Student: How does a nanobody grip a helical surface where small nonpolar side chains lie among charges of both signs? That is the problem posed by this HPt domain-containing protein from Gammaproteobacteria.

The target is: MNAVMKVIDKDLALQRAGGNAQLAAELFTMLLRELPQQRAGIEAALAAGDYPALQHLVHKLNGSATYCGVPALKAAADSLESALKRGETGVAVSGVATIVEEIERVLRQAA

The starting nanobody is: QVQLQESGGGLVQPGGSLRLSCAASGTDFSRSALGWYRQAPGKERELVASIYSSGRTDYAESVEGRFTISRDNVKNTLYLQMNSLKPEDTAMYYCRDYFTGSWGQGTQVTVSS

A model of the two together, with the target as the first chain:
């Protein structure tokens, strides 16, 4: 699928922030600032085979994305966290790859 | 190999209902957040609804109260119940597995009198 997809949904962010536009913007700005470091930490935990650390970092990303109008990134983090909680570490490589791709899409579309 | 197949689209009158299905193979939906997207001619593909592994849901404002996303993990199938359909709901509807990043090929929904 090569269709252009919008990965930042400001209406959803506003909805999740209870209609508070200033809060929605602040949470999104914080997410953008944190994403490069979160990506790096997740990649490092995967490379180390440190699945408890990976789960913790993916959980943090999942929480950070909740109110920010980034549904694809949120869903990717939610999915990998769910798999890791169930002990399904065999899917970590593909799950992290999807998260990294969605982080990059958010960073590109926010620029 | 992951494959997603949508079905259930068609032609319906305004006010009518349709139920879309997305069957998956090569992946286990139970771990995934899943979504429905739609694309009308000349527009970007837009989110319609998502369902997370927790069961929580998000809906686009334009469909909230009219559409219901659900899933059946035993059948490995995602659903979209669409009620009170309007001409502006006319689009190709796509299933997405957020875990794999995969898309289905789409099913057409056309709402016209």
């Amino acid at each position: 699928m090569n269709a252009v997809m919008k990965v930042i949904d400001k209406d959803l962010a506003l909805q999740r922030a209870g209609g508070n536009a200033q809060l929605a913007a602040e949470l999104f700005t914080m997410l953008l600032r944190e994403l490069p470091q979160q990506r790096a930490g997740i990649e490092a935990a995967l490379a180390a085979g440190d699945y408890p650390a990976l789960q913790h970092l993916v959980h943090k990303l999942n929480g950070s994305a909740t109110y920010c109008g980034v549904p694809a990134l949120k869903a990717a983090a939610d999915s990998l966290e769910s798999a890791l909680k169930r002990g399904e570490t065999g899917v970590a490589v593909s799950g992290v790859a999807t998260i990294v791709e969605e982080i990059e899409r958010v960073l590109r579309q926010a620029a | 190999q992951v494959q997603l197949q949508e079905s259930g689209g068609g032609l319906v009158q305004p006010g009518g209902s349709l139920r879309l299905s997305c069957a998956a193979s090569g992946t286990d939906f139970s771990r995934s957040a899943l979504g429905w997207y739609r694309q009308a001619p000349g527009k970007e593909r837009e989110l319609v609804a998502s369902i997370y592994s927790s069961g929580r849901t998000d809906y686009a404002e334009s469909v909230e109260g009219r559409f219901t996303i659900s899933r059946d993990n035993v059948k490995n199938t995602l659903y979209l119940q669409m009620n009170s359909l309007k001409p502006e709901d006319t689009a190709m509807y796509y299933c997405r597995d957020y875990f794999t990043g995969s898309w289905g090929q789409g099913t057409q929904v056309t709402v016209s009198s």

Tutor: It has to cover the nonpolar patches while giving nearby charges either a partner or access to water. The structures and outcomes here are computed, not measured, so effects on binding are only plausible guesses. Numbering runs sequentially along each chain, with no antibody scheme. Every mutation is in the binder, and each step is compared with the working design, the best so far.

Student: What does G101→L do?

Tutor: The calculation strongly disfavors it. The CDR3 glycine only grazes target T98, and with leucine no reliable complex emerges. Glycine's small size or flexibility may matter here.

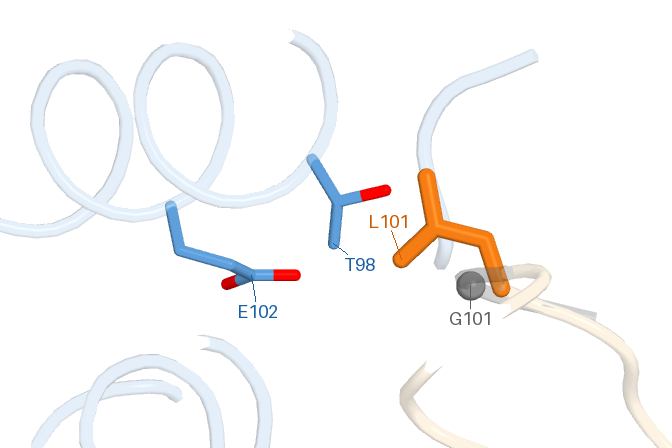
G101→L near target T98 and E102, with the old side chain gray, the new one orange and target residues blue. Only one of the repeated predictions is pictured each time, with dashes for its possible hydrogen bonds; the discussion ignores those that don't recur across predictions.

Student: And D58→S/F99→S?

Tutor: Far inferior by the score, with the binder's placement uncertain. D58 in CDR2 touches target L12 and forms a salt bridge with R16, while F99 in CDR3 covers target S79, L80, V91 and G95. Serine supplies neither charge nor nonpolar bulk, and either loss could be responsible.

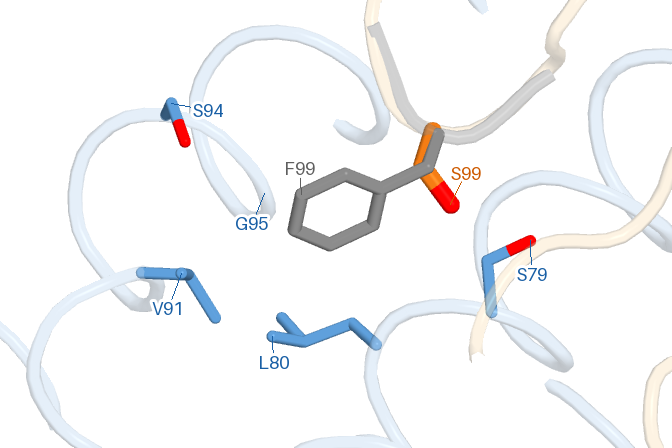
F99→S, overlaid on the earlier pose, near target L80, V91 and G95.

Student: What about D58→E/Y98→F?

Tutor: The calculation favors this pair, which becomes the working design. E58 keeps the contacts with target L12 and R16, F98 still rests on target A72 and A75, and binder R31 gains contact with target R86 and E88. Shedding a hydroxyl beside alanines may help, as may the longer acid, but this step cannot separate them.

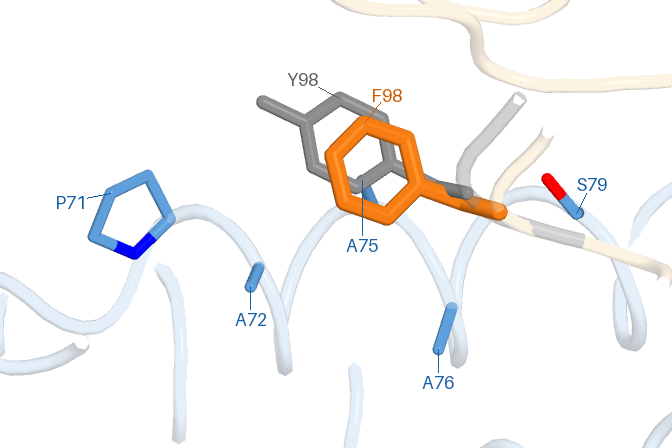
Y98→F beside target A72, A75 and A76.

Student: How does S32→T/Y52→A fare?

Tutor: It is heavily disfavored, and the docking becomes unreliable. S32 in CDR1 merely brushes target S79, whereas Y52 in CDR2 lies across target K74, A75 and D78. Losing that ring is a plausible cause, though threonine's added branch could contribute.

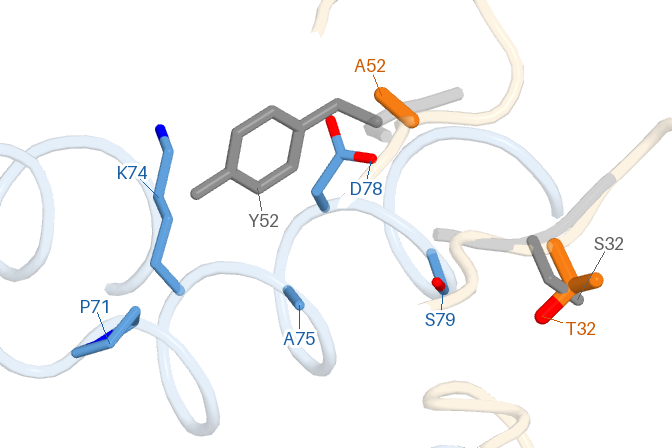
Y52→A and S32→T, overlaid on the earlier pose, near target K74, A75, D78 and S79.

Student: And Y52→K/R96→H?

Tutor: Much inferior, again without a trustworthy complex. Lysine replaces the ring with a positive charge near target K74, and histidine probably cannot sustain the salt bridge from CDR3's R96 to target E102. Either could hurt.

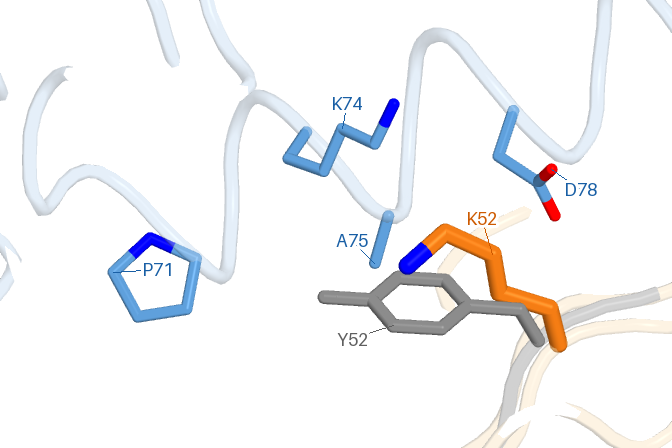
Y52→K, overlaid on the earlier pose, near target K74, A75 and D78.

Student: What happens with R96→D?

Tutor: The calculation disfavors it sharply and settles on no clear arrangement. Although R96 sits near the like-charged target R105, its pairing with target E102 seems to matter more. Aspartate would set acid against acid.

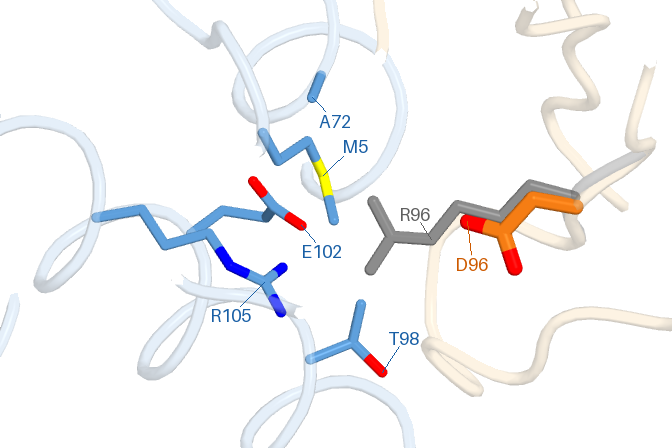
R96→D, overlaid on the earlier pose, near target E102 and R105.

Student: And Y52→V?

Tutor: By the score it is far inferior, and the pose is in doubt. This isolates position 52. Valine is nonpolar, but presumably too short to span target K74, A75 and D78 as the flat ring does.

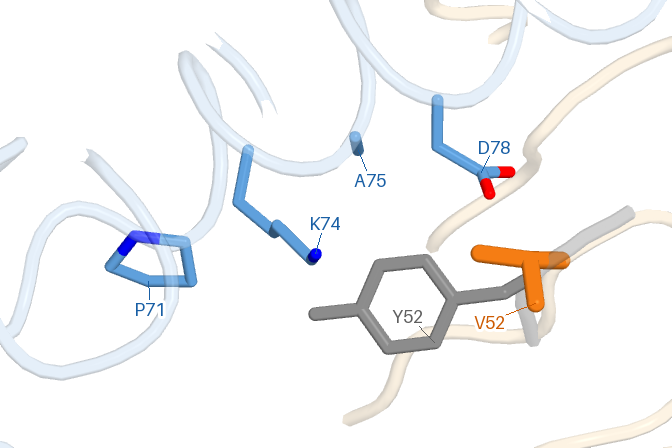
Y52→V, overlaid on the earlier pose, near target K74, A75 and D78.

Student: What comes of R31→G/R56→E?

Tutor: It is superior by the score and is carried forward. In CDR1, R31 pairs with target E88 but lies close to R86; G31 instead makes a backbone hydrogen bond with target S82. In CDR2, R56 sits near target R16 and K74, while E56 has no persistent contact. Both mutations plausibly relieve repulsion, so neither gets sole credit.

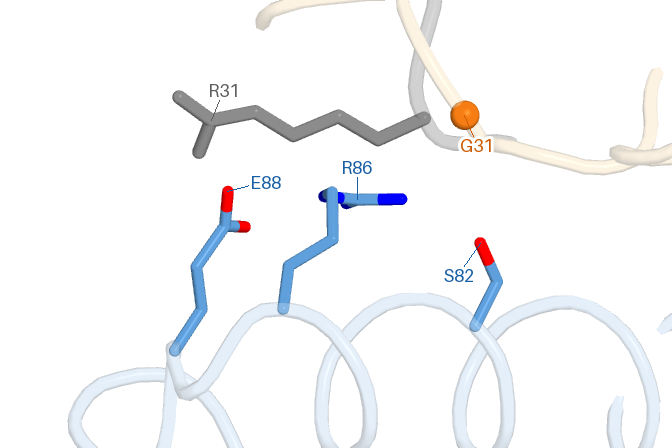
R31→G near target S82, R86 and E88.

Student: How about S53→D/T100→L?

Tutor: Strongly disfavored, with no dependable docking. S53 in CDR2 hydrogen-bonds to target D78 through both backbone and side chain, so an aspartate there would face another acid. T100 in CDR3 hardly meets target T98, and leucine's share of the damage is unknown.

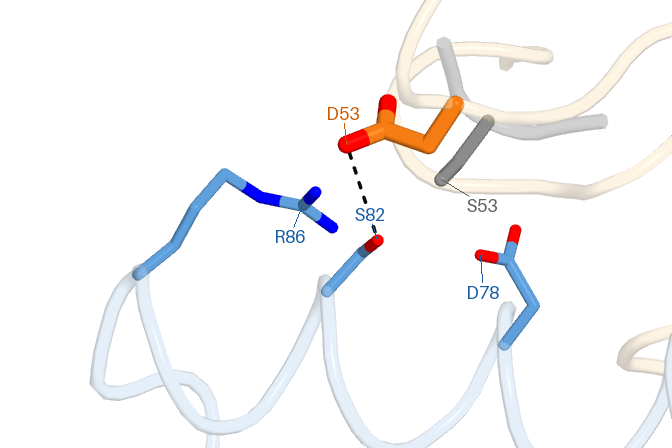
S53→D near target D78, S82 and R86.

Student: And G31→A?

Tutor: It scores far lower, and the complex becomes uncertain. The backbone bond to target S82 may rely on a shape that glycine adopts easily. Yet earlier designs dock with arginine here, so the contacts do not fully explain the loss.

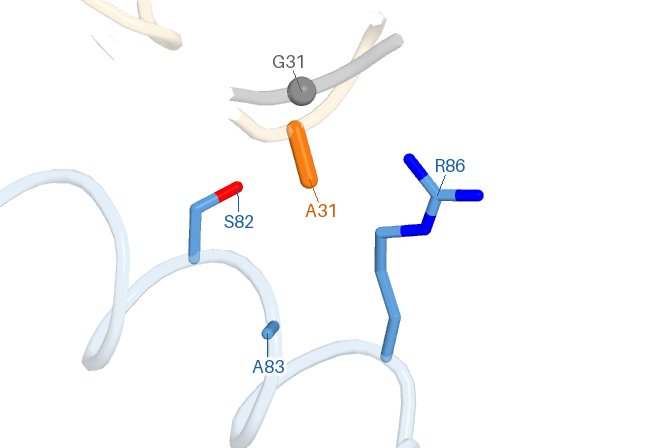
G31→A near target S82, A83 and R86.

Student: What does A33→V/Y52→E give?

Tutor: A far inferior design whose placement is unresolved. A33 in CDR1 sits against target A75 and makes a backbone hydrogen bond with S79, so valine might crowd it. Glutamate meanwhile removes the ring and brings negative charge toward target D78.

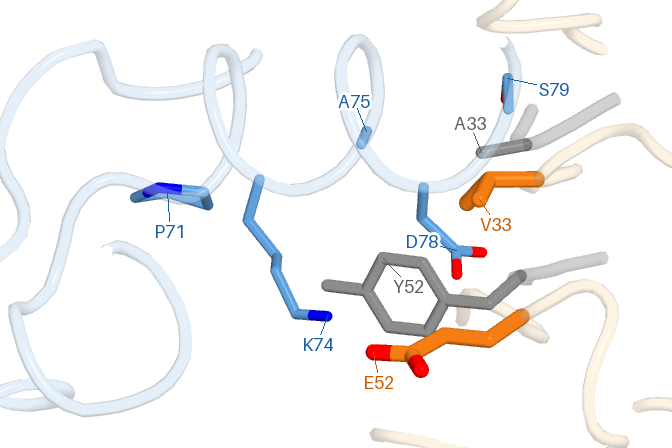
Y52→E and A33→V near target K74, A75, D78 and S79.

Student: And S30→D/G101→L?

Tutor: The calculation weighs heavily against it and finds no convincing complex. S30 in CDR1 has no lasting contact, while G101 now forms a backbone hydrogen bond with target T98. Leucine is disfavored alone in an earlier design, making it the likelier cause.

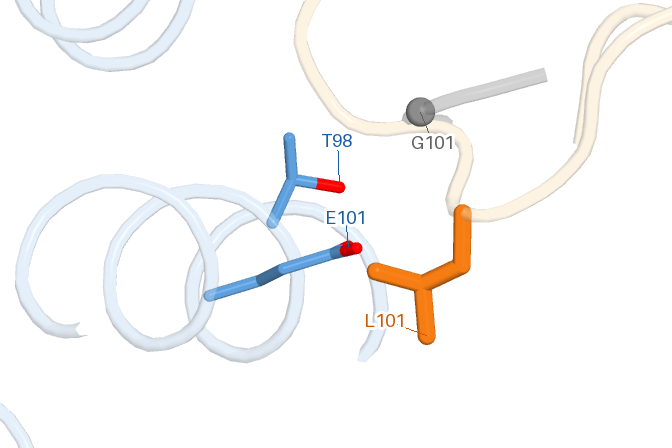
G101→L, overlaid on the earlier pose, near target T98 and E101.

Student: What about A33→R/E58→L?

Tutor: Greatly inferior, with an unreliable pose. Arginine is probably too large for alanine's place against target A75. Leucine might still touch target L12, but cannot form the salt bridge with R16. The two effects are not separated.

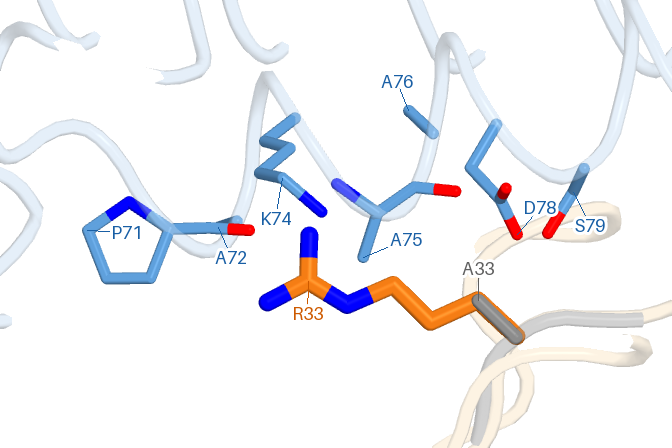
A33→R, overlaid on the earlier pose, near target A75, D78 and S79.

Student: How does F98→H do?

Tutor: It is strongly disfavored, leaving the docking unsettled. F98 lies on target A72 and A75, whose methyl groups offer nothing to histidine's ring nitrogens. That patch seems to prefer a larger, less polar ring.

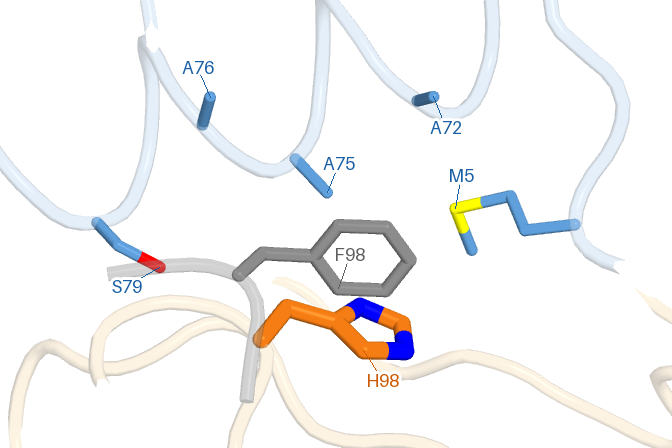
F98→H beside target A72, A75 and A76.

Student: And S30→N/E58→G?

Tutor: Far inferior by the score, although a pose survives. Position 30 has no stable contact before or after, while G58 loses both the contact with target L12 and the salt bridge with R16. That points to position 58, without isolating it.

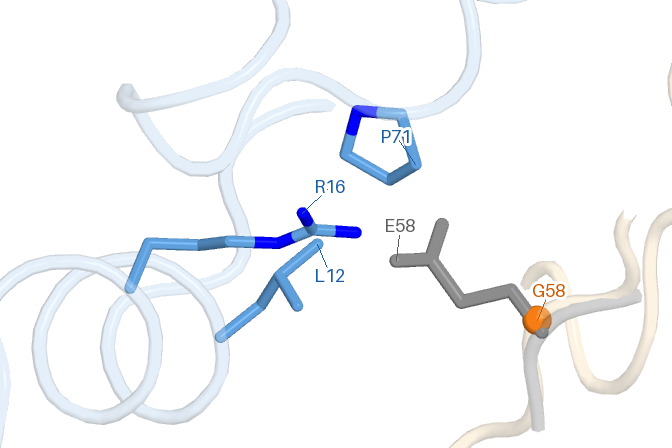
E58→G near target L12, R16 and P71.

Student: What does F99→L do?

Tutor: The calculation strongly favors it, and it joins the working design. Leucine keeps phenylalanine's contacts with target S79, L80, A83 and V91. A backbone hydrogen bond with target T98 gives way to one with S94 and a backbone-to-backbone bond with G95. A smaller but still hydrophobic side chain may let the loop sit closer.

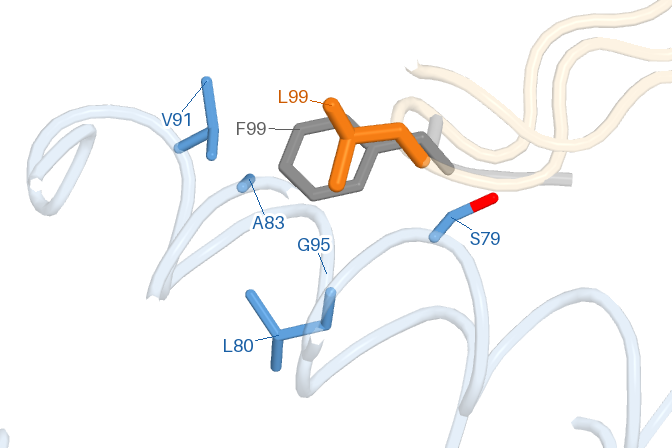
F99→L among target S79, L80, A83, V91 and G95.

Student: And F98→Y?

Tutor: Inferior by the score. Tyrosine keeps the contacts with target A72, A75 and A76 and adds a backbone hydrogen bond with T98, but framework residue L47 loses touch with target A72. As with histidine, extra polarity seems unwelcome, and a new hydrogen bond need not be a net gain.

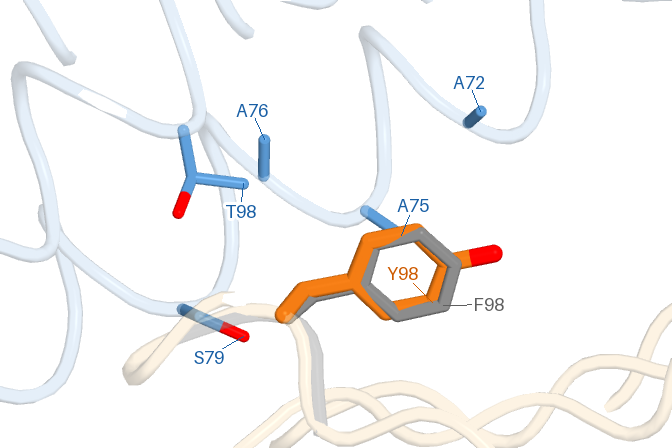
F98→Y near target A72, A75, A76 and T98.

Student: What about S32→Y?

Tutor: The score is essentially level, so serine stays. Where serine skims target S79, tyrosine reaches A83 and R86 and hydrogen-bonds to R86 and E88. However, binder L99 loses contact with target A83 and trades its bond with S94 for one with T98. Gains and losses apparently cancel.

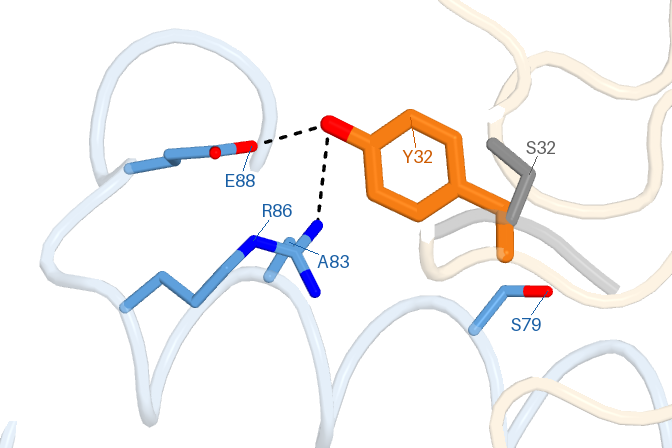
S32→Y near target S79, A83, R86 and E88.

Student: And Y52→R/G101→Y?

Tutor: The calculation disfavors it by a wide margin. R52 forms a salt bridge with target D78, but lies near the positive K74 and no longer covers A75. Y101 touches target T98 and hydrogen-bonds to E101, replacing glycine's backbone bond. Binder S53 loses its side-chain bond to target D78, R96 loses a salt bridge with target E101, and G31's bond shifts from target S82 to R86. The new contacts seem to displace more useful ones.

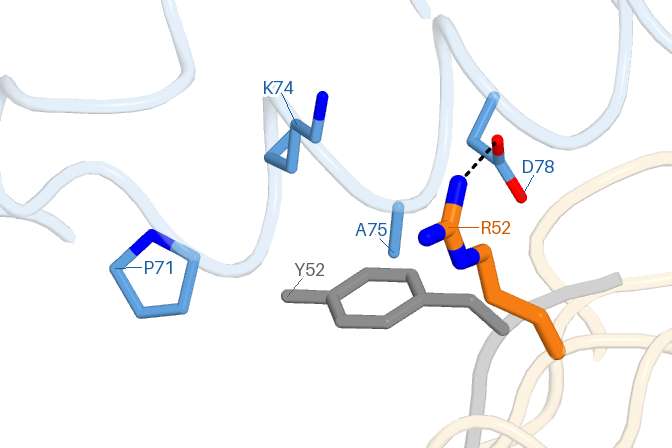
Y52→R near target K74, A75 and D78.

Student: Which design is best overall?

Tutor: The one carrying R31→G/R56→E/D58→E/Y98→F/F99→L. It is far superior to the start by the score, and its interface is predicted with confidence.

Its sequence is: QVQLQESGGGLVQPGGSLRLSCAASGTDFSGSALGWYRQAPGKERELVASIYSSGETEYAESVEGRFTISRDNVKNTLYLQMNSLKPEDTAMYYCRDFLTGSWGQGTQVTVSS

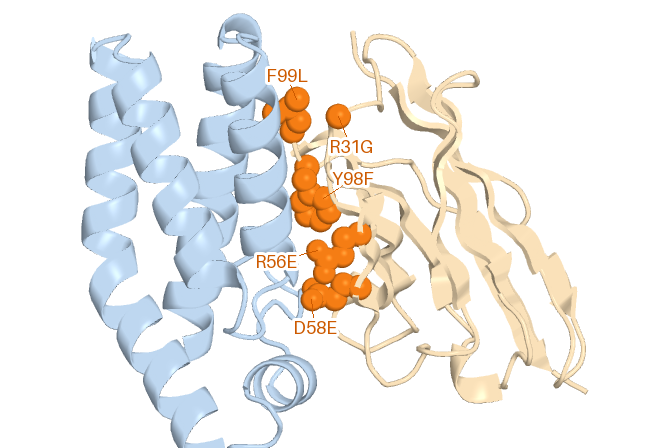
The whole final complex, with the target pale blue, the binder pale orange and side chains that differ from the start as orange spheres.

Student: So what does this target want from a binder?

Tutor: The predictions favor a nonpolar center: phenylalanine at binder position 98 over target A72, A75 and A76, leucine at 99 against target L80, A83 and V91, and tyrosine at 52 across target K74, A75 and D78. Around it, they favor arginine at 96 for target E101 and E102, an acid at 58 for target R16, and serine at 53 for target D78, though the evidence for 53 and 58 comes only from paired mutations.

They also favor glycine at binder positions 31 and 101, and probably alanine at 33, all of which make backbone hydrogen bonds. They argue against polar rings at 98, losing the ring at 52, an acid at 96 and bulk at 101. More tentatively, they discourage arginines at 31 and 56, where these face the target's own positive charges.